# Shaping a minibinder against a UspA domain protein

The binder covers a surface where helices, strands and the N-terminal stretch of the target meet, mixing hydrophobic patches with charged side chains. The target is a UspA domain protein from Methanosarcinaceae.

Target sequence: MAEIACSDIYKKILIATDGSENSKKAVQSGIELASCTGADVYAVYVVSTRSRFGGIPQRGGDWIQTIKSDLEEEGKKALDDAKKDAEEKGVNIETAIIEGHPANEIIDYADKNGADLIVIGTLGKTGVNKFLLGSVAQNVVAHANSKVLVVRD

Starting binder, 67 residues: SNSTIIIVPRSKNEKVYIVFPVRAEDTEEDVEKAYRELLERYSDFLDEEDRALLEAVRELLKRRVRQ

At the start, the binder's second helix lies across target Tyr10, Leu117 and Ser29, with salt bridges to target Lys147 at one end and Glu32 at the other. A binder loop rests on target Val141 and Ala142. All structures and outcomes here are computed predictions, and real binding may differ. Each design modifies the current lead, the best design so far.

## 1. Lys15 to Ile

Binder Lys15, a loop residue resting on target Val141 and Ala142, becomes Ile. The modelled interaction gets much stronger, making this the current lead. Ile15 touches the same residues, and binder Glu48 and Glu49 gain contacts with target Ile9 and Tyr10, respectively. An uncharged, branched side chain probably suits the hydrophobic patch better.

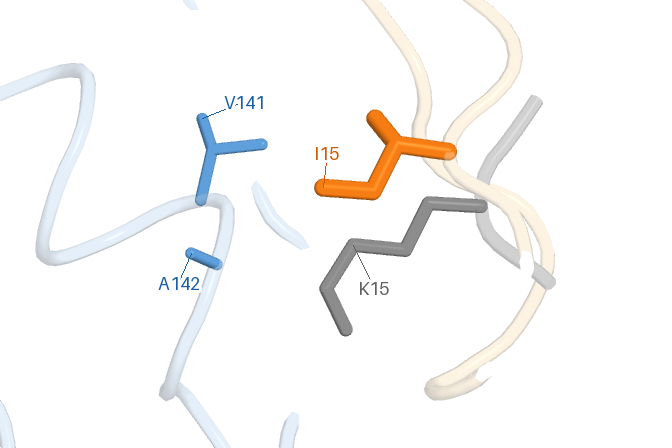
Lys15 to Ile beside target Val141 and Ala142, with the old side chain gray, the new one orange and target residues blue. Only one of the repeated predictions is pictured each time, with dashes for its possible hydrogen bonds; the text follows the consensus of the predictions, so the two can differ.

## 2. Arg64 to Asn

In the binder's second helix, Arg64 hydrogen-bonds to target Ser29 and forms a salt bridge with Glu32. With Asn here, predicted affinity is lower, and Arg stays. Asn only grazes target Glu32, apparently lacking the necessary reach and charge.

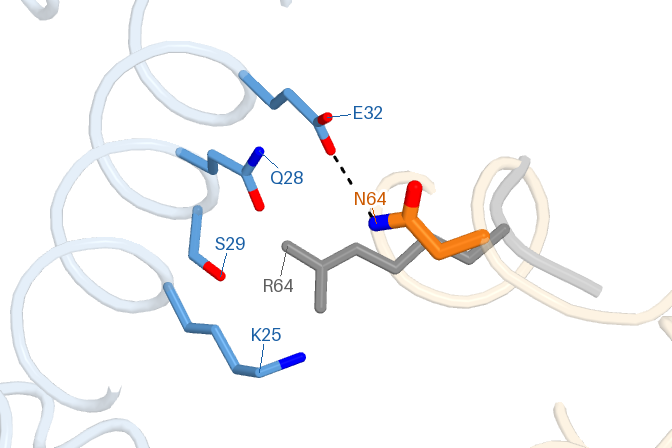
Arg64 to Asn, with target Lys25, Gln28, Ser29 and Glu32.

## 3. Leu60 to Tyr

Tyr replaces binder Leu60, which sits on the same helix against target Ser29, Glu32 and Leu33. The design is predicted to bind much worse and is dropped. The binder can no longer be placed reliably, perhaps because the ring is too bulky for this site.

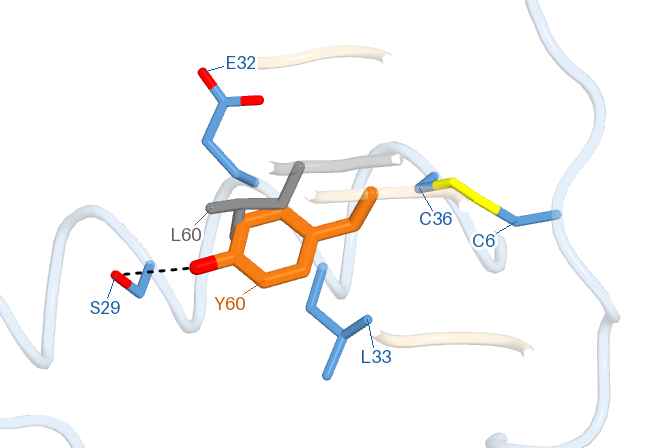
Leu60 to Tyr, near target Ser29, Glu32 and Leu33.

## 4. Tyr17 to Pro, Glu59 to Asp

The binder's loop residue Tyr17 touches target Leu133 and Val141, while its helical Glu59 meets target Ile4 and Cys6. Changing both weakens the modelled interaction, so neither change is kept. Pro17 finds no lasting partner, Asp59 merely brushes target Ile4 and Ala5, and the contacts gained in design 1 disappear. Either smaller side chain could be responsible.

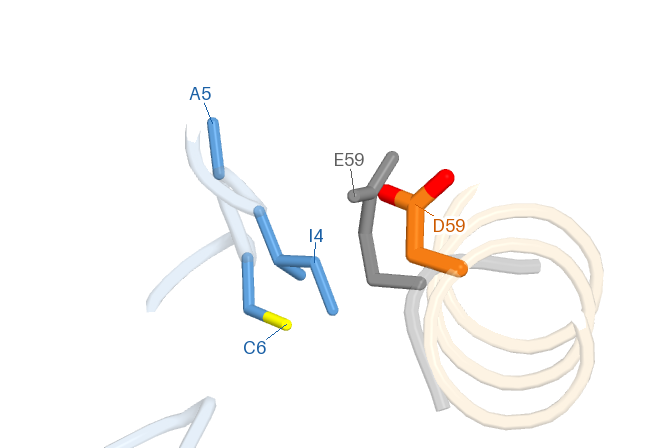
Glu59 to Asp, with target Ile4, Ala5 and Cys6.

## 5. Ile7 to Val, Glu59 to Asp, Leu60 to Arg

Ile7, in the binder's first strand, touches target Val150. Binder Glu59 meets target Ile4 and Cys6, and binder Leu60 meets target Ser29, Glu32 and Leu33. Predicted affinity is far lower after these changes, and the current lead stands. No dependable arrangement emerges. Placing a charge against target Leu33 may be costly, but that change is not tested alone.

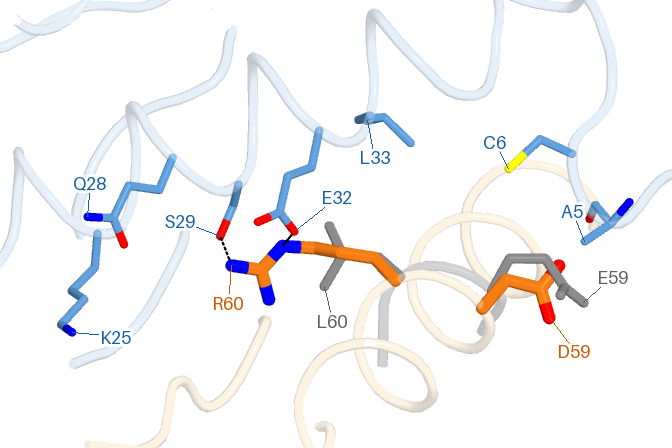
Leu60 to Arg and Glu59 to Asp, near target Cys6, Ser29, Glu32 and Leu33.

## 6. Ser1 to Asp

The binder's first residue, Ser1, only skims target Asp153. With Asp in its place, the design is predicted to bind worse and is set aside. Asp1 makes no stable contact, possibly because the acids repel. Binder Ile6 gains packing with target Val150, but binder Ile15 loses target Val141 and binder Glu49 loses target Lys147.

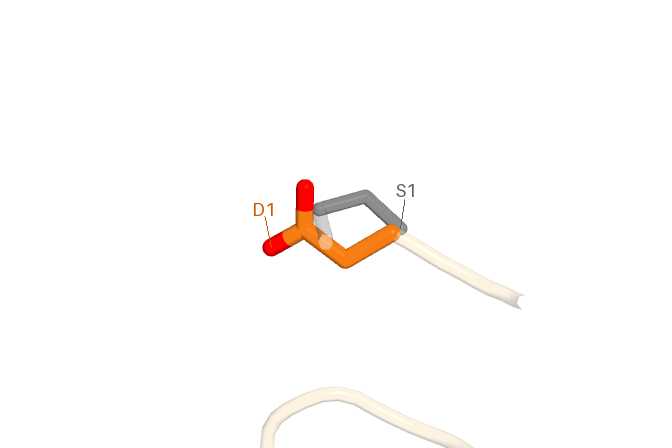
Ser1 to Asp, with no target residue close enough to draw.

## 7. Leu53 to Val, Ala56 to Met

On the second helix, binder Leu53 nestles against target Tyr10 and Leu117, and binder Ala56 lightly touches target Cys6, Leu33 and Thr37. The modelled interaction gets much weaker, and both changes are discarded. The binder's position becomes uncertain. Val has less reach than Leu and favors helices less, which may matter, though Met could also contribute.

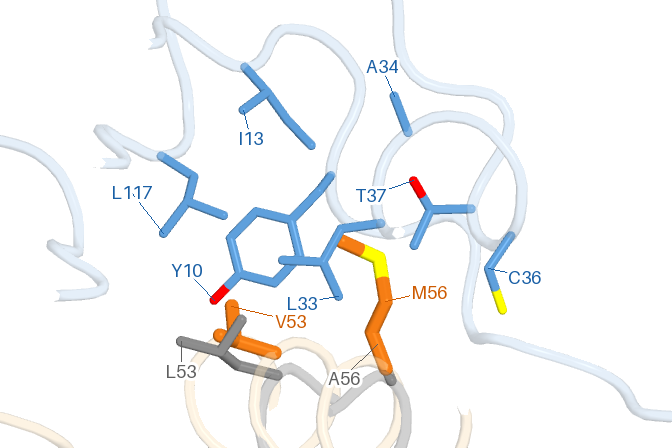
Leu53 to Val and Ala56 to Met, laid onto the earlier design's pose near target Tyr10, Leu33, Thr37 and Leu117.

## 8. Ile5 to His, Glu55 to Arg

Binder Ile5 lies in the first strand against target Arg152, while the binder's helical Glu55 has no regular partner on the target. Together the changes raise predicted affinity, giving a new current lead.

His5 hydrogen-bonds to target Ser29 and lies against Leu149 and Val151, whereas binder Arg55 stays unengaged. Binder Ile6, Arg10 and Arg63 gain contacts with target Val150, Ala144 and Cys36, respectively, although some with target Ile9 and Tyr10 are lost. A ring that both packs and hydrogen-bonds plausibly suits this partly polar site, but neither change is isolated.

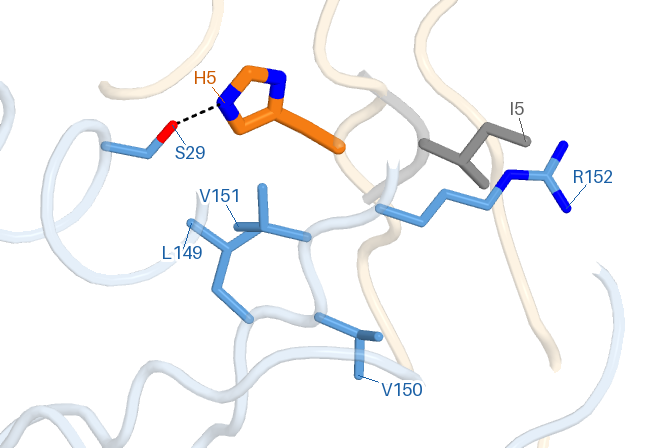
Ile5 to His, with target Ser29, Leu149, Val151 and Arg152.

## 9. Ala34 to Leu

Ala34, in the binder's first helix, has no consistent target contact and becomes Leu. Predicted affinity is essentially unchanged, so the current lead keeps Ala. Leu does not engage the target either, which probably explains the result.

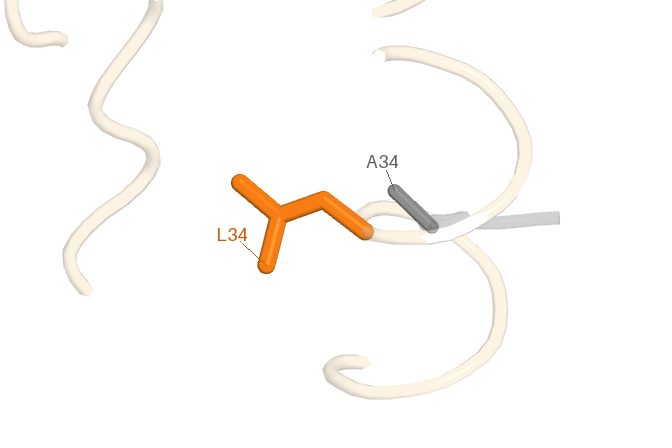
Ala34 to Leu, with no target residue within drawing range.

## 10. Thr4 to Trp

Trp replaces the binder's strand residue Thr4, which touches target Arg152 and pairs with its backbone. The design is predicted to bind much worse, and Thr remains. Those local contacts survive, but binder Glu59, Leu60 and Arg63 lose target Cys6, Leu33 and Cys36, respectively. The large ring may disturb how the second helix sits.

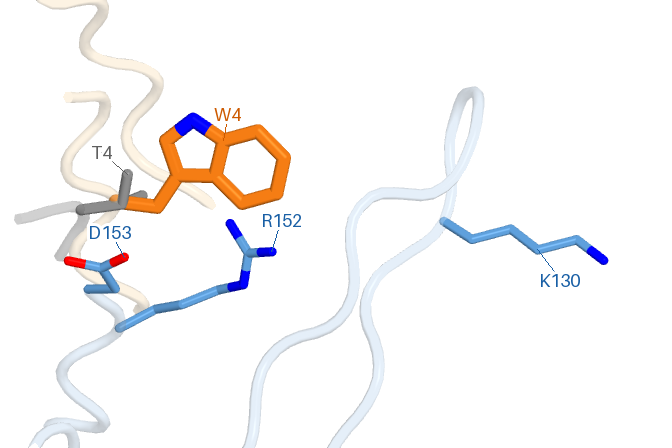
Thr4 to Trp, near target Lys130, Arg152 and Asp153.

## 11. Ile6 to Leu, Arg63 to Lys

Binder Ile6 pairs with the backbone of target Val150 and touches both it and Arg152. The binder's helical Arg63 leans on target Cys36. With Leu and Lys, the modelled interaction is far weaker, and neither is adopted. Leu6 holds target Val150 but loses Arg152, and Lys63 disengages. Even similar side chains differ in shape and reach, and either loss might matter.

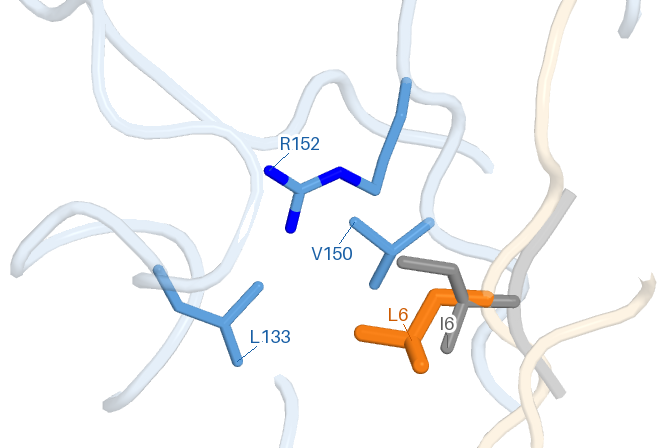
Ile6 to Leu, with target Leu133, Val150 and Arg152.

## 12. Asp47 to Leu, Val57 to Glu, Arg64 to Lys

Binder Asp47, just before the second helix, forms a salt bridge with target Lys147. Within that helix, Val57 touches target Leu149, and Arg64 bonds to target Ser29 and Glu32. Predicted affinity falls sharply, leaving the current lead in place. The complex has no trustworthy geometry. Removing a salt bridge and setting a charge against a leucine are both plausible causes.

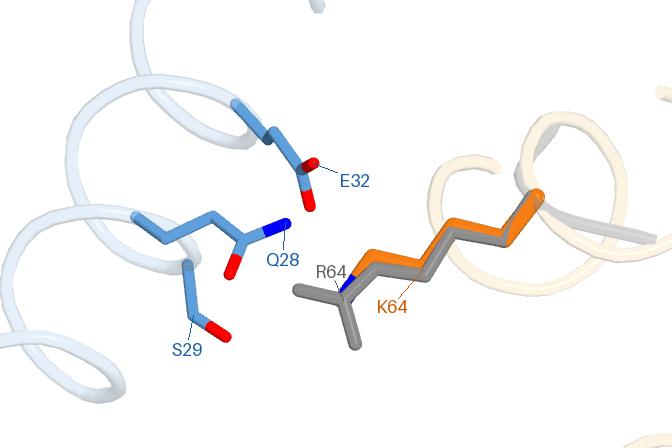
Arg64 to Lys, laid onto the earlier design's pose beside target Gln28, Ser29 and Glu32.

## 13. Ala56 to Leu

The binder's helical Ala56, in faint contact with target Cys6, Ile9, Tyr10 and Leu33, becomes Leu. This design is predicted to bind better and becomes the current lead. Leu56 settles against target Cys6, Tyr10 and Thr37, probably filling space that Ala leaves empty. Binder Glu49 gains a hydrogen bond to target Tyr10 and binder Tyr17 reaches target Phe131, while binder Glu59 loses target Cys6.

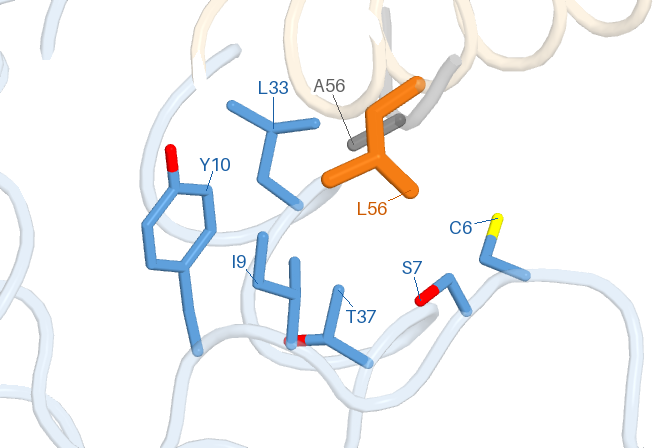
Ala56 to Leu, among target Cys6, Tyr10, Leu33 and Thr37.

## 14. Arg10 to Gln, Arg64 to Tyr

From a binder loop, Arg10 hydrogen-bonds to the target backbone at Val141, Ala144 and Ser146. Binder Arg64 engages target Ser29 and Glu32. Replacing both makes the modelled interaction much weaker, so the arginines stay. Gln10 retains only the bond to target Val141, and Tyr64 just grazes target Lys25. A new salt bridge from binder Arg63 to target Glu32 seems insufficient to replace these long, charged hydrogen-bond donors.

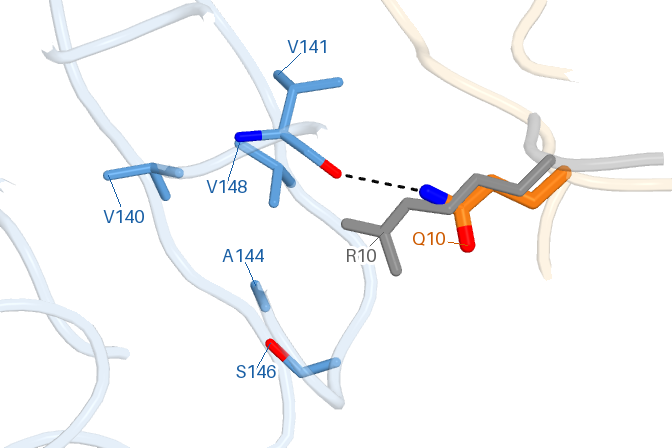
Arg10 to Gln, with target Val141, Ala144 and Ser146.

## 15. Asp50 to Gln

Binder Asp50, early in the second helix, lies against target Lys147 in a salt bridge. With Gln, predicted affinity is much lower, and the change is rejected. No clear binding position remains, suggesting that this charge pair helps anchor the helix.

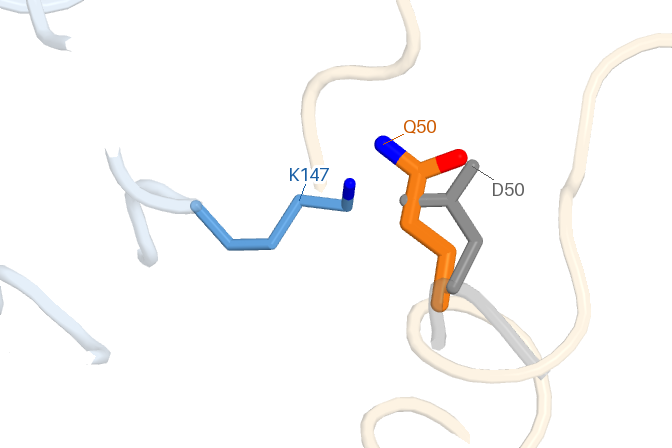
Asp50 to Gln, beside target Lys147.

## 16. Ile6 to Val, Asp50 to Pro, Leu53 to Phe

Binder Ile6 meets target Val150 and Arg152, binder Asp50 pairs with target Lys147, and binder Leu53 touches target Tyr10 and Leu117. The altered design is predicted to bind far worse and goes no further. Its placement is unresolved. Pro removes a charge and may distort the helix, while Phe may crowd its site, but the effects cannot be separated.

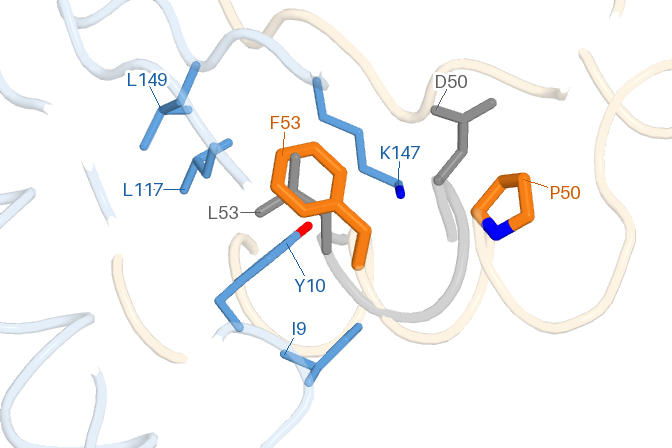
Leu53 to Phe and Asp50 to Pro, near target Tyr10, Leu117 and Lys147.

## 17. Ser11 to Tyr, Ala34 to Leu, Glu49 to Ala

The binder's loop Ser11 and helical Ala34 lack stable target contacts. Its Glu49, in the second helix, hydrogen-bonds to target Tyr10 and touches both it and Lys147. The modelled interaction gets stronger, and all three changes enter the current lead.

Ala49 bonds to target Tyr10 through backbone and still touches Lys147. Binder Tyr11 and Leu34 remain unengaged, and some packing with target Phe131 and Cys6 is lost. The contacts do not explain the gain, though design 9 suggests that Leu34 alone adds little.

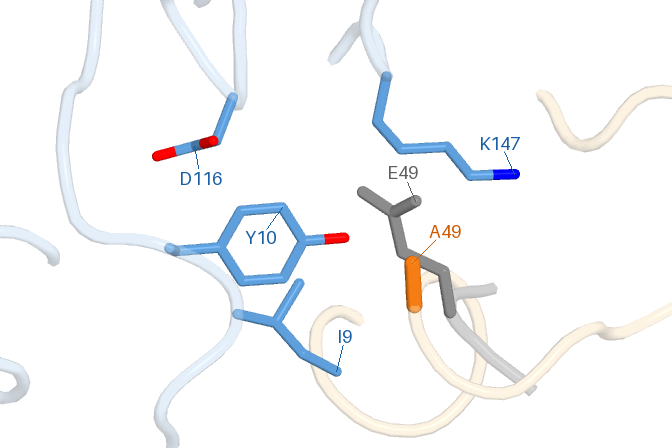
Glu49 to Ala, with target Ile9, Tyr10, Asp116 and Lys147.

## 18. Glu48 to Ala, Leu56 to Tyr

On the binder's second helix, Glu48 brushes target Ile9, and Leu56 rests on target Tyr10 and Thr37. Predicted affinity drops steeply with these changes, so the current lead holds. Ala48 remains marginal. Tyr56 hydrogen-bonds to the target backbone at Ala5 and Ser7 and packs more widely, and binder Val8 pairs with target Val148. These added contacts leave the decline unexplained, though accommodating the ring might cause strain.

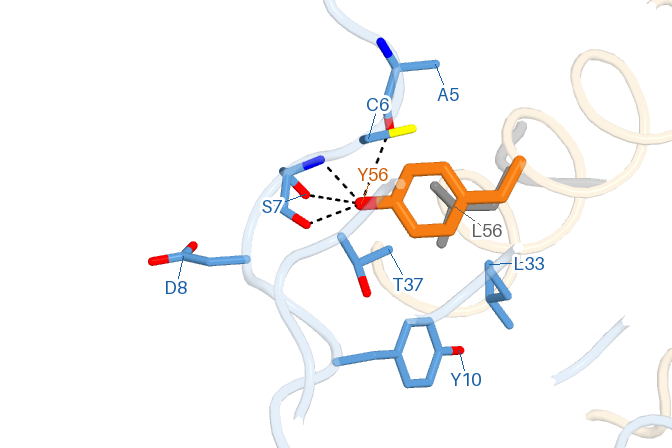
Leu56 to Tyr, among target Ala5, Ser7, Tyr10, Leu33 and Thr37.

## 19. His5 to Val, Val8 to Ser, Val57 to Leu

Binder His5 engages target Ser29, Leu149 and Val151. The binder's loop Val8 touches target Val141 and Val148, and its helical Val57 touches target Leu149. The modelled interaction becomes much weaker, and the changes are dropped. Val5 loses the hydrogen bond and only skims target Leu149 and Val150, Ser8 disengages, and Leu57 keeps its partner. The losses at binder positions 5 and 8 offer a likely but untested explanation.

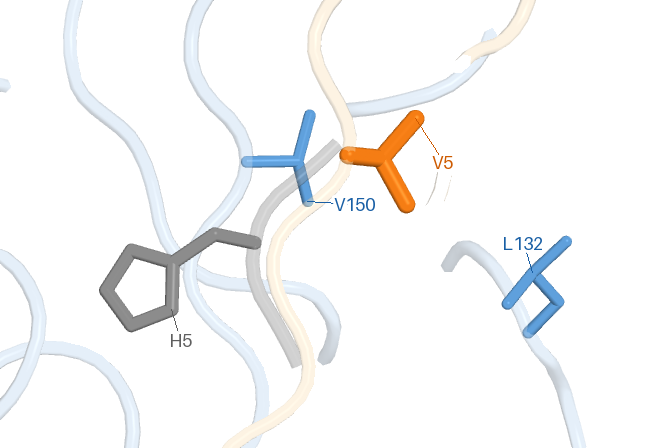
His5 to Val, with the old binder laid onto the new pose near target Leu132 and Val150.

## What this target wants from a binder

Design 17 is the best overall and is predicted to bind much better than the start. It carries His5, Tyr11, Ile15, Leu34, Ala49, Arg55 and Leu56 as its changes.

Final binder: SNSTHIIVPRYKNEIVYIVFPVRAEDTEEDVEKLYRELLERYSDFLDEADRALLRLVRELLKRRVRQ

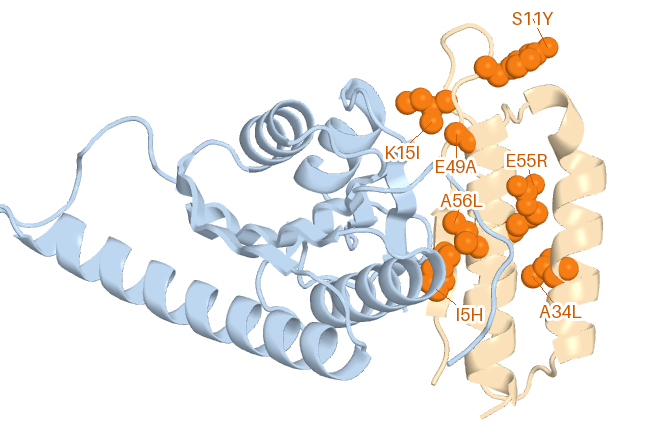
The final complex, with the target pale blue, the binder pale orange and side chains that differ from the start as orange spheres.

The predictions favor a binder strand whose Thr4 and Ile6 pair with the target backbone at Arg152 and Val150, with binder His5 reaching target Ser29. Around target Val141, they favor hydrophobic binder residues, most clearly Ile15 and probably Val8 and Tyr17, alongside Arg10 as a donor to the target backbone.

Along the second helix, they favor medium-sized aliphatic side chains, Leu53, Leu56, Val57 and Leu60, over target Tyr10, Leu33, Thr37, Leu117 and Leu149. Complementary charges flank this stripe: binder Asp47 and Asp50 face target Lys147, and binder Arg64 faces target Glu32.

Single changes to the binder argue against Asp at position 1, Trp at 4, Gln at 50, Tyr at 60 and Asn at 64. Combined changes also caution, less directly, against charges or aromatic rings within the stripe. Predicted affinity appears to depend more on side chains that fit than on simply adding contacts.